User: The surface for my nanobody to cover on Mu-like prophage FluMu protein gp41 is mostly helical, mixing hydrophobic and polar side chains, with some strand and loop residues.

Target: MIQTEFEFTLPKGYLDSEGNLHRQGVMRLSRAIDEIAPLRDPRVKSNPAYATVIILSRVITRLGALEQVTPLAIENLFAVDLNYLQTFYRQINELENQGNPDSETLSPPALPGPSY

Starting nanobody: QVQLVESGGGMVQPGGSLRLSCAASGFDFEFNTMSWVRRAPGKGPEWVSTIEFPENRTSYADSVKGRFTISRDNAKNTLYLQMNSLKPEDTALYYCARIIYDIFGGKTVHWGQGTQVTVSS

Co-folded model of the target and the binder:
Amino acid sequence: MIQTEFEFTLPKGYLDSEGNLHRQGVMRLSRAIDEIAPLRDPRVKSNPAYATVIILSRVITRLGALEQVTPLAIENLFAVDLNYLQTFYRQINELENQGNPDSETLSPPALPGPSY
Amino acid sequence: QVQLVESGGGMVQPGGSLRLSCAASGFDFEFNTMSWVRRAPGKGPEWVSTIEFPENRTSYADSVKGRFTISRDNAKNTLYLQMNSLKPEDTALYYCARIIYDIFGGKTVHWGQGTQVTVSS
Repeated sequence: MIQTEFEFTLPKGYLDSEGNLHRQGVMRLSRAIDEIAPLRDPRVKSNPAYATVIILSRVITRLGALEQVTPLAIENLFAVDLNYLQTFYRQINELENQGNPDSETLSPPALPGPSY
Repeated sequence: QVQLVESGGGMVQPGGSLRLSCAASGFDFEFNTMSWVRRAPGKGPEWVSTIEFPENRTSYADSVKGRFTISRDNAKNTLYLQMNSLKPEDTALYYCARIIYDIFGGKTVHWGQGTQVTVSS
């Protein structure tokens, strides 16, 4: 049995227009169409970074008591929650080599002075 | 504002053990992927181990698998690396790292200053 849906808890939570806080949600695995379909959205054509908003709105199948997770809901997430969901997306879709960050982008700080 | 401070390094004989610590502040520690990366003299950075959230799934480089154990204590905002059966090849400056991925694989990495581990024969 392949697991295709994954529960998450947001660090801060989505605050809806009625003041309710929604922290619990479900994200499903991404399919090719989820990354292709957003390219038709005019907001992605104007700003390619908007693709993140569209992709997340497609793959988050539940967020608290919301009937529908819309692009607007994603736009209104706290920044810490958006960062969490982007990392979560990559993890559940196994888009990183088993947690191994690509060494090409590893650039630790310069060595400190002699008295460590 | 983000700080990672490693400690626990030192000199040890081959076959010995050390436990490294990384004290974290300035972010919600338990909601972040954390890694250990080391840099040996004259070499580039080498990934050692990663612990993911929320389920704390762990992974290890082949060179350390079975000898090193990554763990975290979210109540203390502290990442650990238990290093057993140390070899001279493990001599390196060990860095704690916080890794944030964007949806397309871009990375932002926050580094500590590193702690020196020296395994002398």

How does it sit there?

Model: The starting design has no reliably predicted placement. All structures and binding changes here are computed from modelled interfaces, not measured. Every swap is in the binder, and numbering runs sequentially along each chain, not by an antibody scheme.

User: Does glutamate in place of Tyr101, with threonine in place of Asp102, weaken the interaction?

Model: Yes, the predicted interaction weakens. These swaps remove a ring and shift a negative charge along CDR3, the third binding loop. Neither version docks convincingly, so contacts offer no explanation.

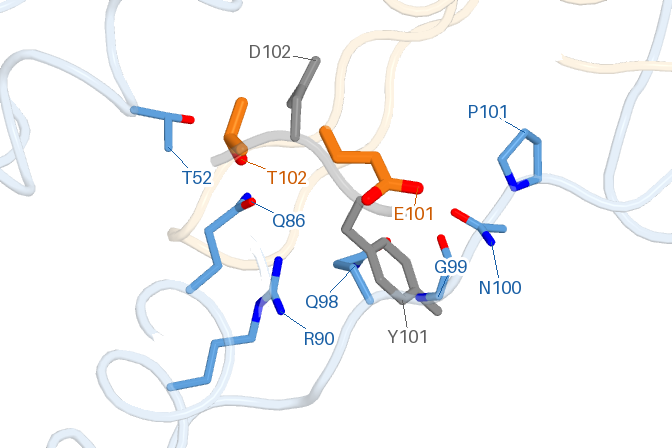
Glutamate in place of Tyr101 and threonine in place of Asp102, with old side chains gray, new ones orange, and target residues including Gln86 and Arg90 blue. Throughout, dashed lines are the polar contacts of just the one model drawn; only those that persist from model to model count as bonds in the text.

User: Evaluate glutamate in place of Tyr101 on its own.

Model: Predicted affinity decreases. Trading this aromatic side chain for an acid is unfavorable by itself, though the variant's position is too uncertain to say why.

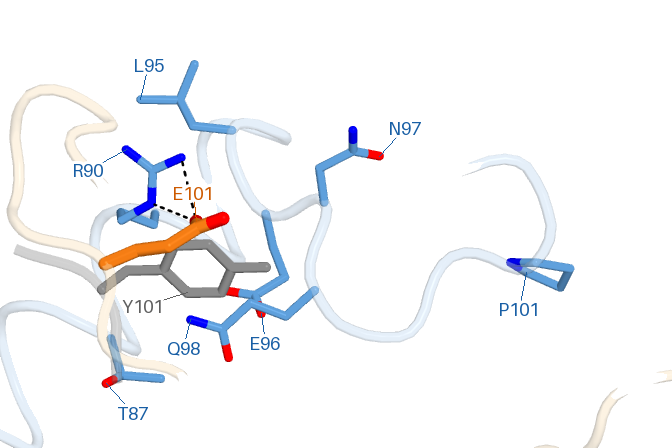
Glutamate in place of Tyr101, with target residues including Thr87, Arg90 and Glu96.

User: Does glutamate in place of Asp28, plus threonine in place of Asp102, reduce binding?

Model: Yes, it reduces modelled binding. One swap lengthens an acid in CDR1 and the other removes one from CDR3. Without dependable contacts, I can't divide the blame.

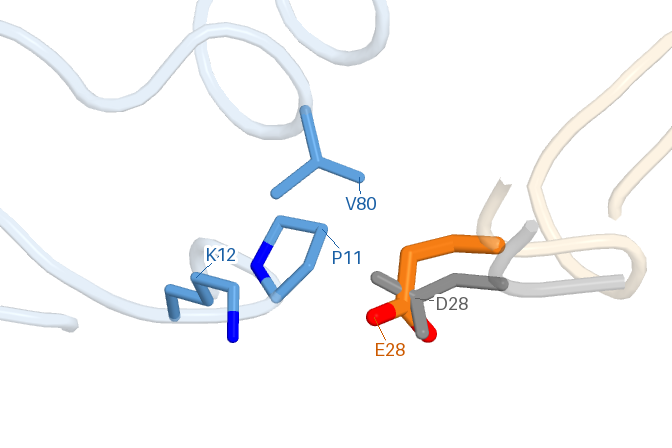
Glutamate in place of Asp28, with the target's Pro11, Lys12 and Val80.

User: Should I expect threonine in place of Asp102 alone to boost binding?

Model: No, expect a decline. Threonine is neutral and branches near the backbone, so lost charge or altered loop shape could matter, but no trustworthy placement supports either idea.

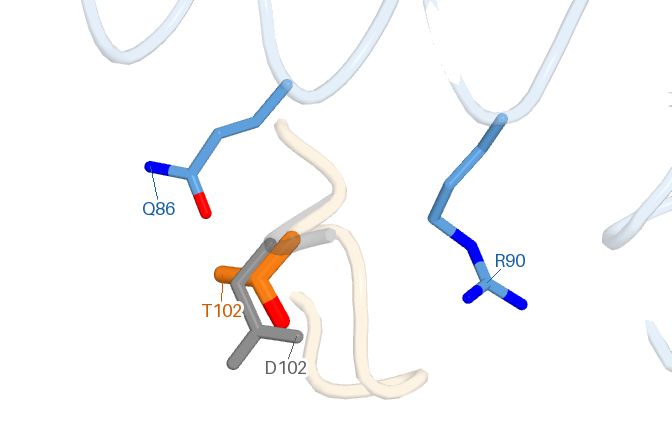
Threonine in place of Asp102, with the target's Gln86 and Arg90.

User: Does leucine in place of Tyr101 cost us anything?

Model: Yes, some predicted binding is lost. The interface remains undefined, but a hydrophobic side chain apparently isn't enough to replace tyrosine in the starting CDR3.

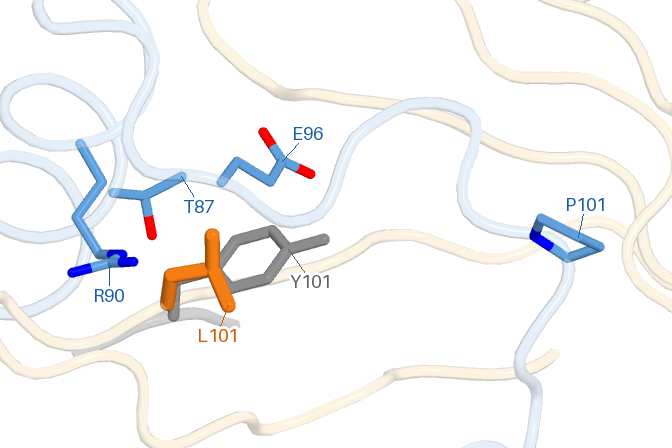
Leucine in place of Tyr101, with the target's Thr87, Arg90, Glu96 and Pro101.

User: Does isoleucine in place of Phe31 push affinity up or down?

Model: Down, by the prediction. This CDR1 position stays hydrophobic but loses its flat ring. Shape may matter, although neither design settles clearly enough to identify a partner.

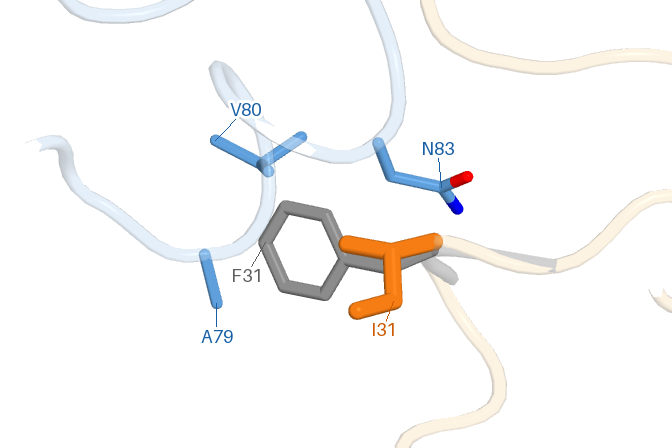
Isoleucine in place of Phe31, with the old binder laid onto the new pose and the target's Ala79, Val80 and Asn83.

User: Does tryptophan in place of Ile99, with phenylalanine in place of Ile103, weaken the interaction?

Model: Yes, the computed interaction is weaker. Both swaps add aromatic bulk to CDR3. Either might crowd the loop, but that is conjecture while the docking is unresolved.

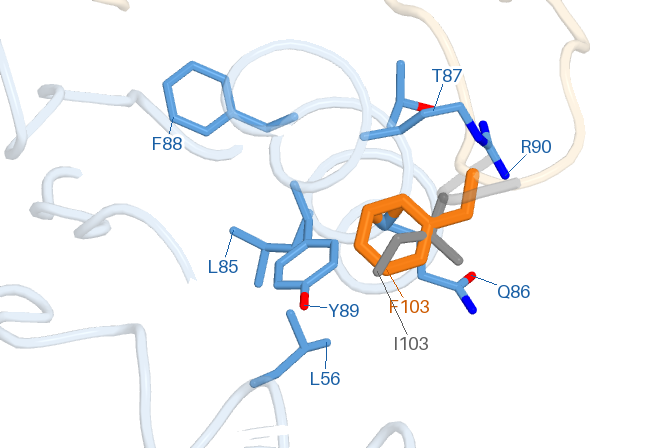
Phenylalanine in place of Ile103, with target residues including Leu56, Gln86 and Tyr89.

User: Evaluate glutamine in place of Ile100 together with glutamate in place of Tyr101.

Model: Modelled affinity decreases. CDR3 becomes more polar without finding a definite seat. Since the glutamate is unfavorable alone, this says little about the glutamine.

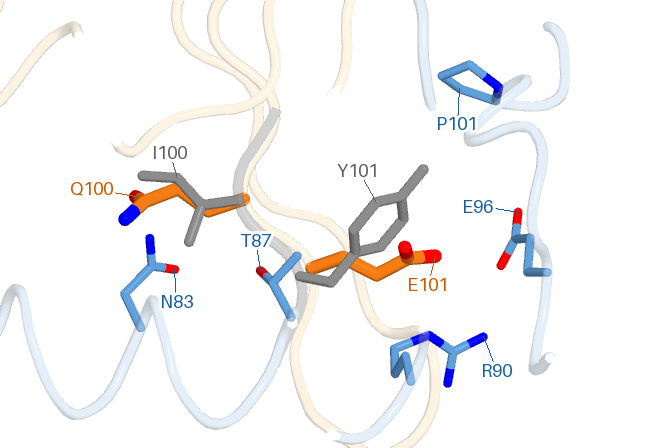
Glutamine in place of Ile100 and glutamate in place of Tyr101, with target residues including Asn83, Thr87 and Arg90.

User: Does isoleucine in place of Asp28, plus lysine in place of Tyr101, reduce binding?

Model: Yes, it is predicted to. Removing an acid from CDR1 and adding a base to CDR3 shifts the charge in the positive direction, but no reliable contacts link that to the decline.

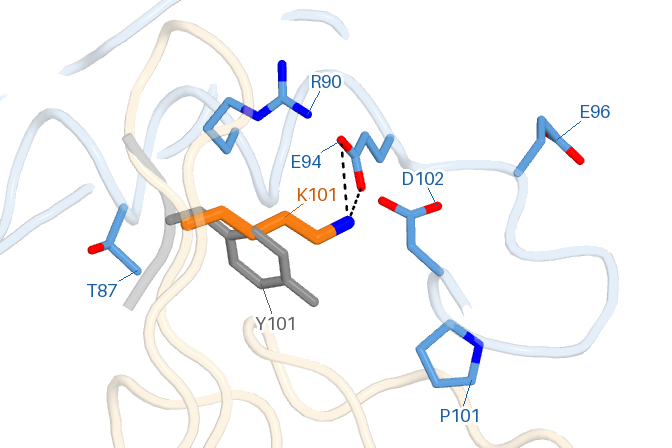
Lysine in place of Tyr101, with target residues including Arg90, Glu94 and Glu96.

User: Should I expect a boost from histidine in place of Ser59 and serine in place of Lys107?

Model: No, expect binding to fall. CDR2 gains a ring and CDR3 loses a long, positive side chain. The binder's orientation stays uncertain, and the two effects can't be separated.

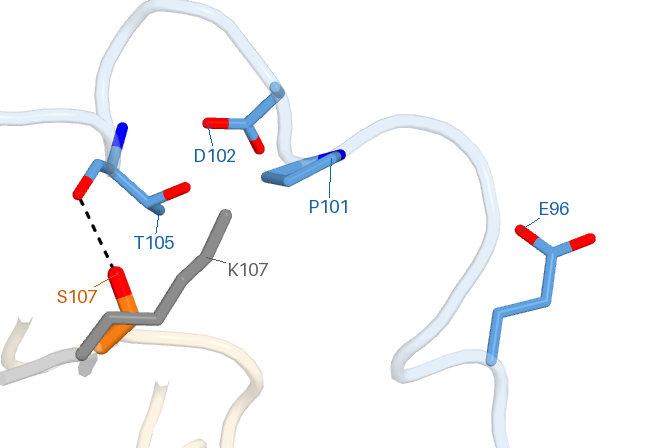
Serine in place of Lys107, with target residues including Glu96 and Asp102.

User: Is there a cost to methionine in place of Phe31?

Model: Yes, computed binding drops. Flexible methionine, like branched isoleucine, fails to replace the ring. That suggests an aromatic preference in CDR1, without a firm structure to confirm it.

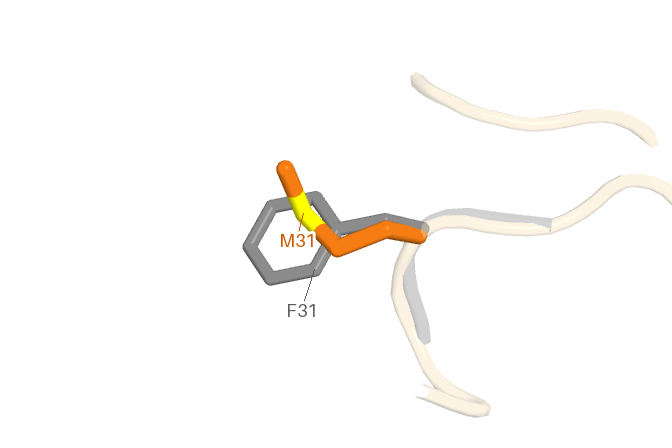
Methionine in place of Phe31, with the old binder laid onto the new pose and no target residue near enough to draw.

User: I'd welcome your opinion on which way histidine in place of Tyr101 moves affinity.

Model: Down, in the model. A smaller, more polar ring doesn't substitute for tyrosine in this CDR3 either, and the geometry is too doubtful to interpret.

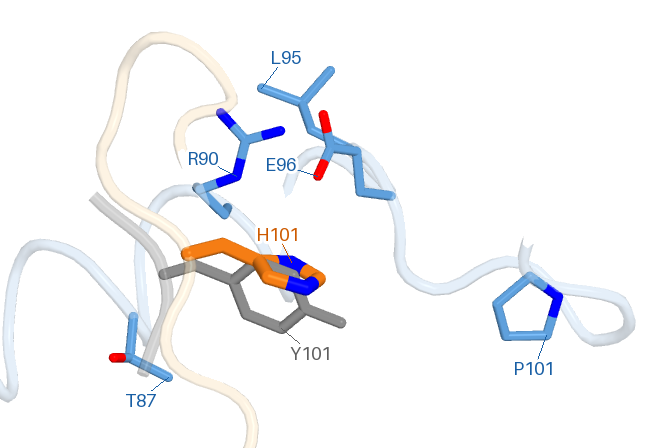
Histidine in place of Tyr101, with target residues including Thr87, Arg90 and Leu95.

User: Does glutamate in place of Asp102 weaken the interaction?

Model: Yes, it weakens the predicted interaction. The charge is preserved, so this and the threonine result suggest that aspartate's particular shape suits CDR3. Its contacts remain unknown.

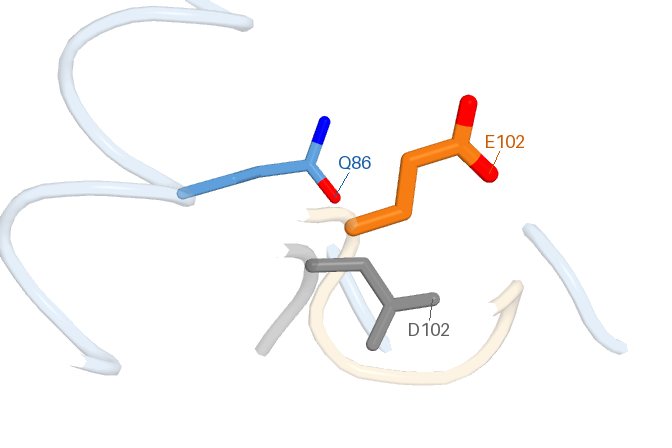
Glutamate in place of Asp102, with the target's Gln86.

User: Evaluate the effect of valine in place of Thr50.

Model: Computed affinity decreases. A methyl replaces a hydroxyl in CDR2 at nearly constant size, with no credible interface to explain the loss. The starting nanobody is still the best design so far.

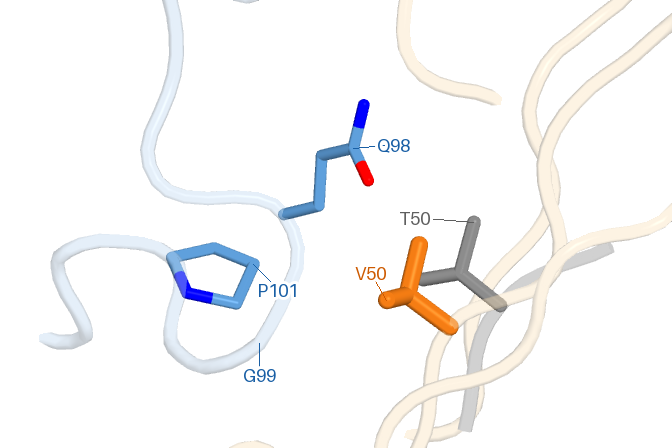
Valine in place of Thr50, with the target's Gln98, Gly99 and Pro101.

User: Does valine in place of Pro54, with glutamate in place of Tyr101, reduce binding?

Model: No, it increases predicted binding, and both swaps carry forward in the best design so far. The previously unplaced binder now has a defined interface. In CDR2, Val54 rests against the target's Phe88, Gln91 and Ile92, with a backbone hydrogen bond to Gln91. The binder's Glu101 makes a backbone hydrogen bond to target Thr87 and a salt bridge to target Arg90, though it also lies against the like-charged target Glu96.

Because the glutamate alone is unfavorable, valine makes the difference in this pair. It plausibly suits the hydrophobic patch while freeing a backbone that proline constrains. Whether it would help without Glu101 is unknown.

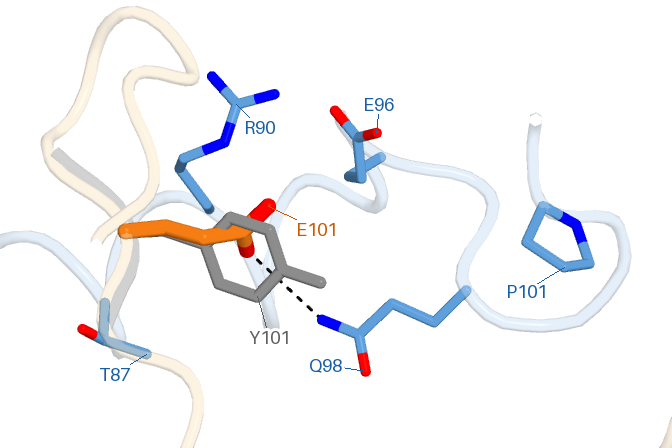
Glutamate in place of Tyr101, with target residues including Thr87, Arg90 and Glu96.

User: Should I expect glutamate in place of Phe31 and glutamine in place of Phe104 to boost binding?

Model: No, expect a large decline. In the best design so far, Phe31 of CDR1 lies against the target's Pro11 and Tyr84, and Phe104 of CDR3 meets target Ile55. With both made polar, the binder loses its defined placement. Lost hydrophobic packing is a likely cause, though neither swap is isolated. Both rings stay.

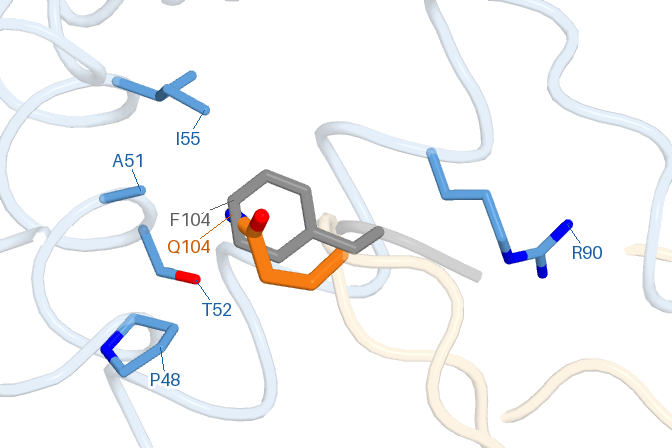
Glutamine in place of Phe104, with target residues including Ala51, Thr52 and Ile55.

User: Does arginine in place of Glu52 cost us anything?

Model: No, it brings a large predicted gain, making this the best design so far. Both side chains at this CDR2 position contact target Gln91. Elsewhere, binder Ile103 stops packing against target Gln86, and binder Lys107 loses its salt bridge to target Glu96. Those changes don't explain the gain. My inference is that a positive charge suits the area around the target's Glu94 better than a negative one.

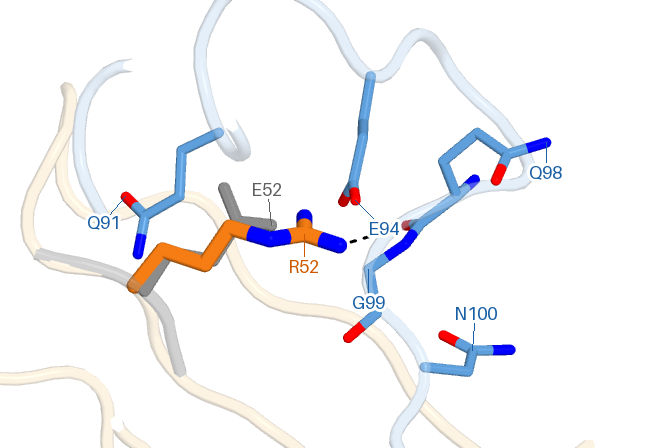
Arginine in place of Glu52, with target residues including Gln91 and Glu94.

User: Does serine in place of Thr50, with leucine in place of Val109, push affinity up or down?

Model: Down, as modelled, so neither is kept. Position 50 in CDR2 has no consistent target contact with either side chain, and position 109 in CDR3 only grazes target Leu106 before and after. The contacts leave the decline unexplained.

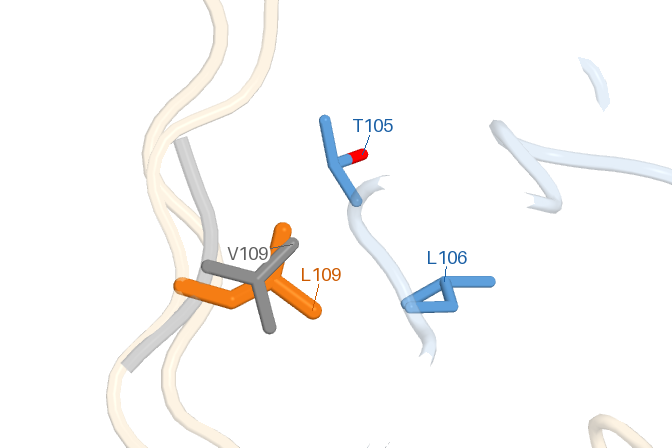
Leucine in place of Val109, with the target's Thr105 and Leu106.

User: Does glutamine in place of Ile100 weaken the interaction?

Model: No, the predicted interaction tightens, and the swap is kept. Either side chain at this CDR3 position just brushes the target's Asn83 and Thr87, so contacts give no clear reason. An amide may suit those polar neighbors better. The earlier, unfavorable variant containing this swap lacks Val54 and Arg52, so it is a different setting.

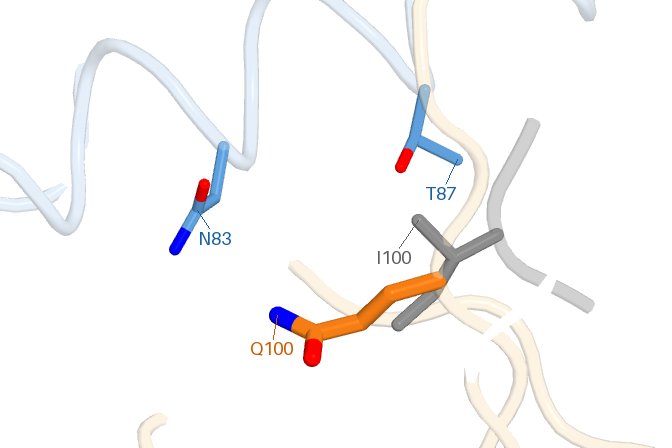
Glutamine in place of Ile100, with the target's Asn83 and Thr87.

User: Which design is best overall?

Model: The one carrying Arg52, Val54, Gln100 and Glu101. Its predicted binding is far better than the starting nanobody's, with moderate confidence in the interface.

Final nanobody: QVQLVESGGGMVQPGGSLRLSCAASGFDFEFNTMSWVRRAPGKGPEWVSTIRFVENRTSYADSVKGRFTISRDNAKNTLYLQMNSLKPEDTALYYCARIQEDIFGGKTVHWGQGTQVTVSS

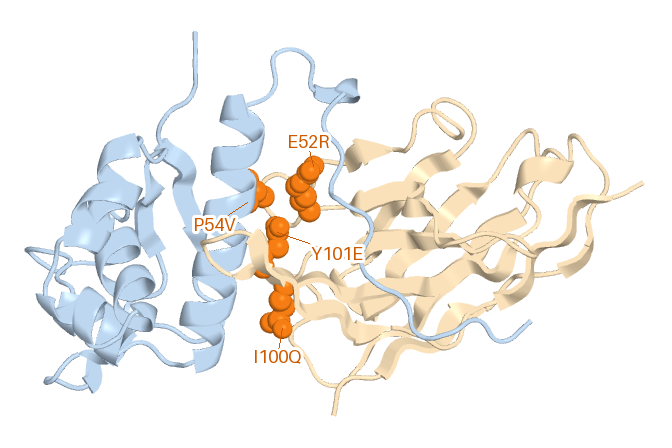
The whole final complex, with the target pale blue, the binder pale orange, and side chains that differ from the start as orange spheres.

User: What does this target want from a binder?

Model: The predictions favor hydrophobic cover for its helices. The binder's aromatic Phe31 meets target Pro11 and Tyr84, while binder Phe53 spans target Tyr84, Thr87, Phe88 and Gln91. Beside it, compact Val54 covers target Phe88, Gln91 and Ile92. In CDR3, Ile103 fits against target Thr52, Ile55, Leu56 and Tyr89, and binder Phe104 adds a ring against that same Ile55.

They also favor matched polar partners. In the final model, binder Arg52 forms a salt bridge with target Glu94, and binder Thr33 hydrogen-bonds to target Gln91. Backbone hydrogen bonds link binder Glu101 and Ile103 to target Thr87 and Gln86, respectively. Glu101 still touches target Arg90, but without the earlier salt bridge and close to target Glu94, so its charge is not a demonstrated advantage. At binder position 100, glutamine is preferred to isoleucine in this setting.

On the binder, the predictions argue against an acid at 52, proline at 54 alongside Glu101, stripping the rings from 31 and 104, or enlarging 99 and 103 together. They also favor keeping Thr50 and Asp102, although no steady contact explains either preference.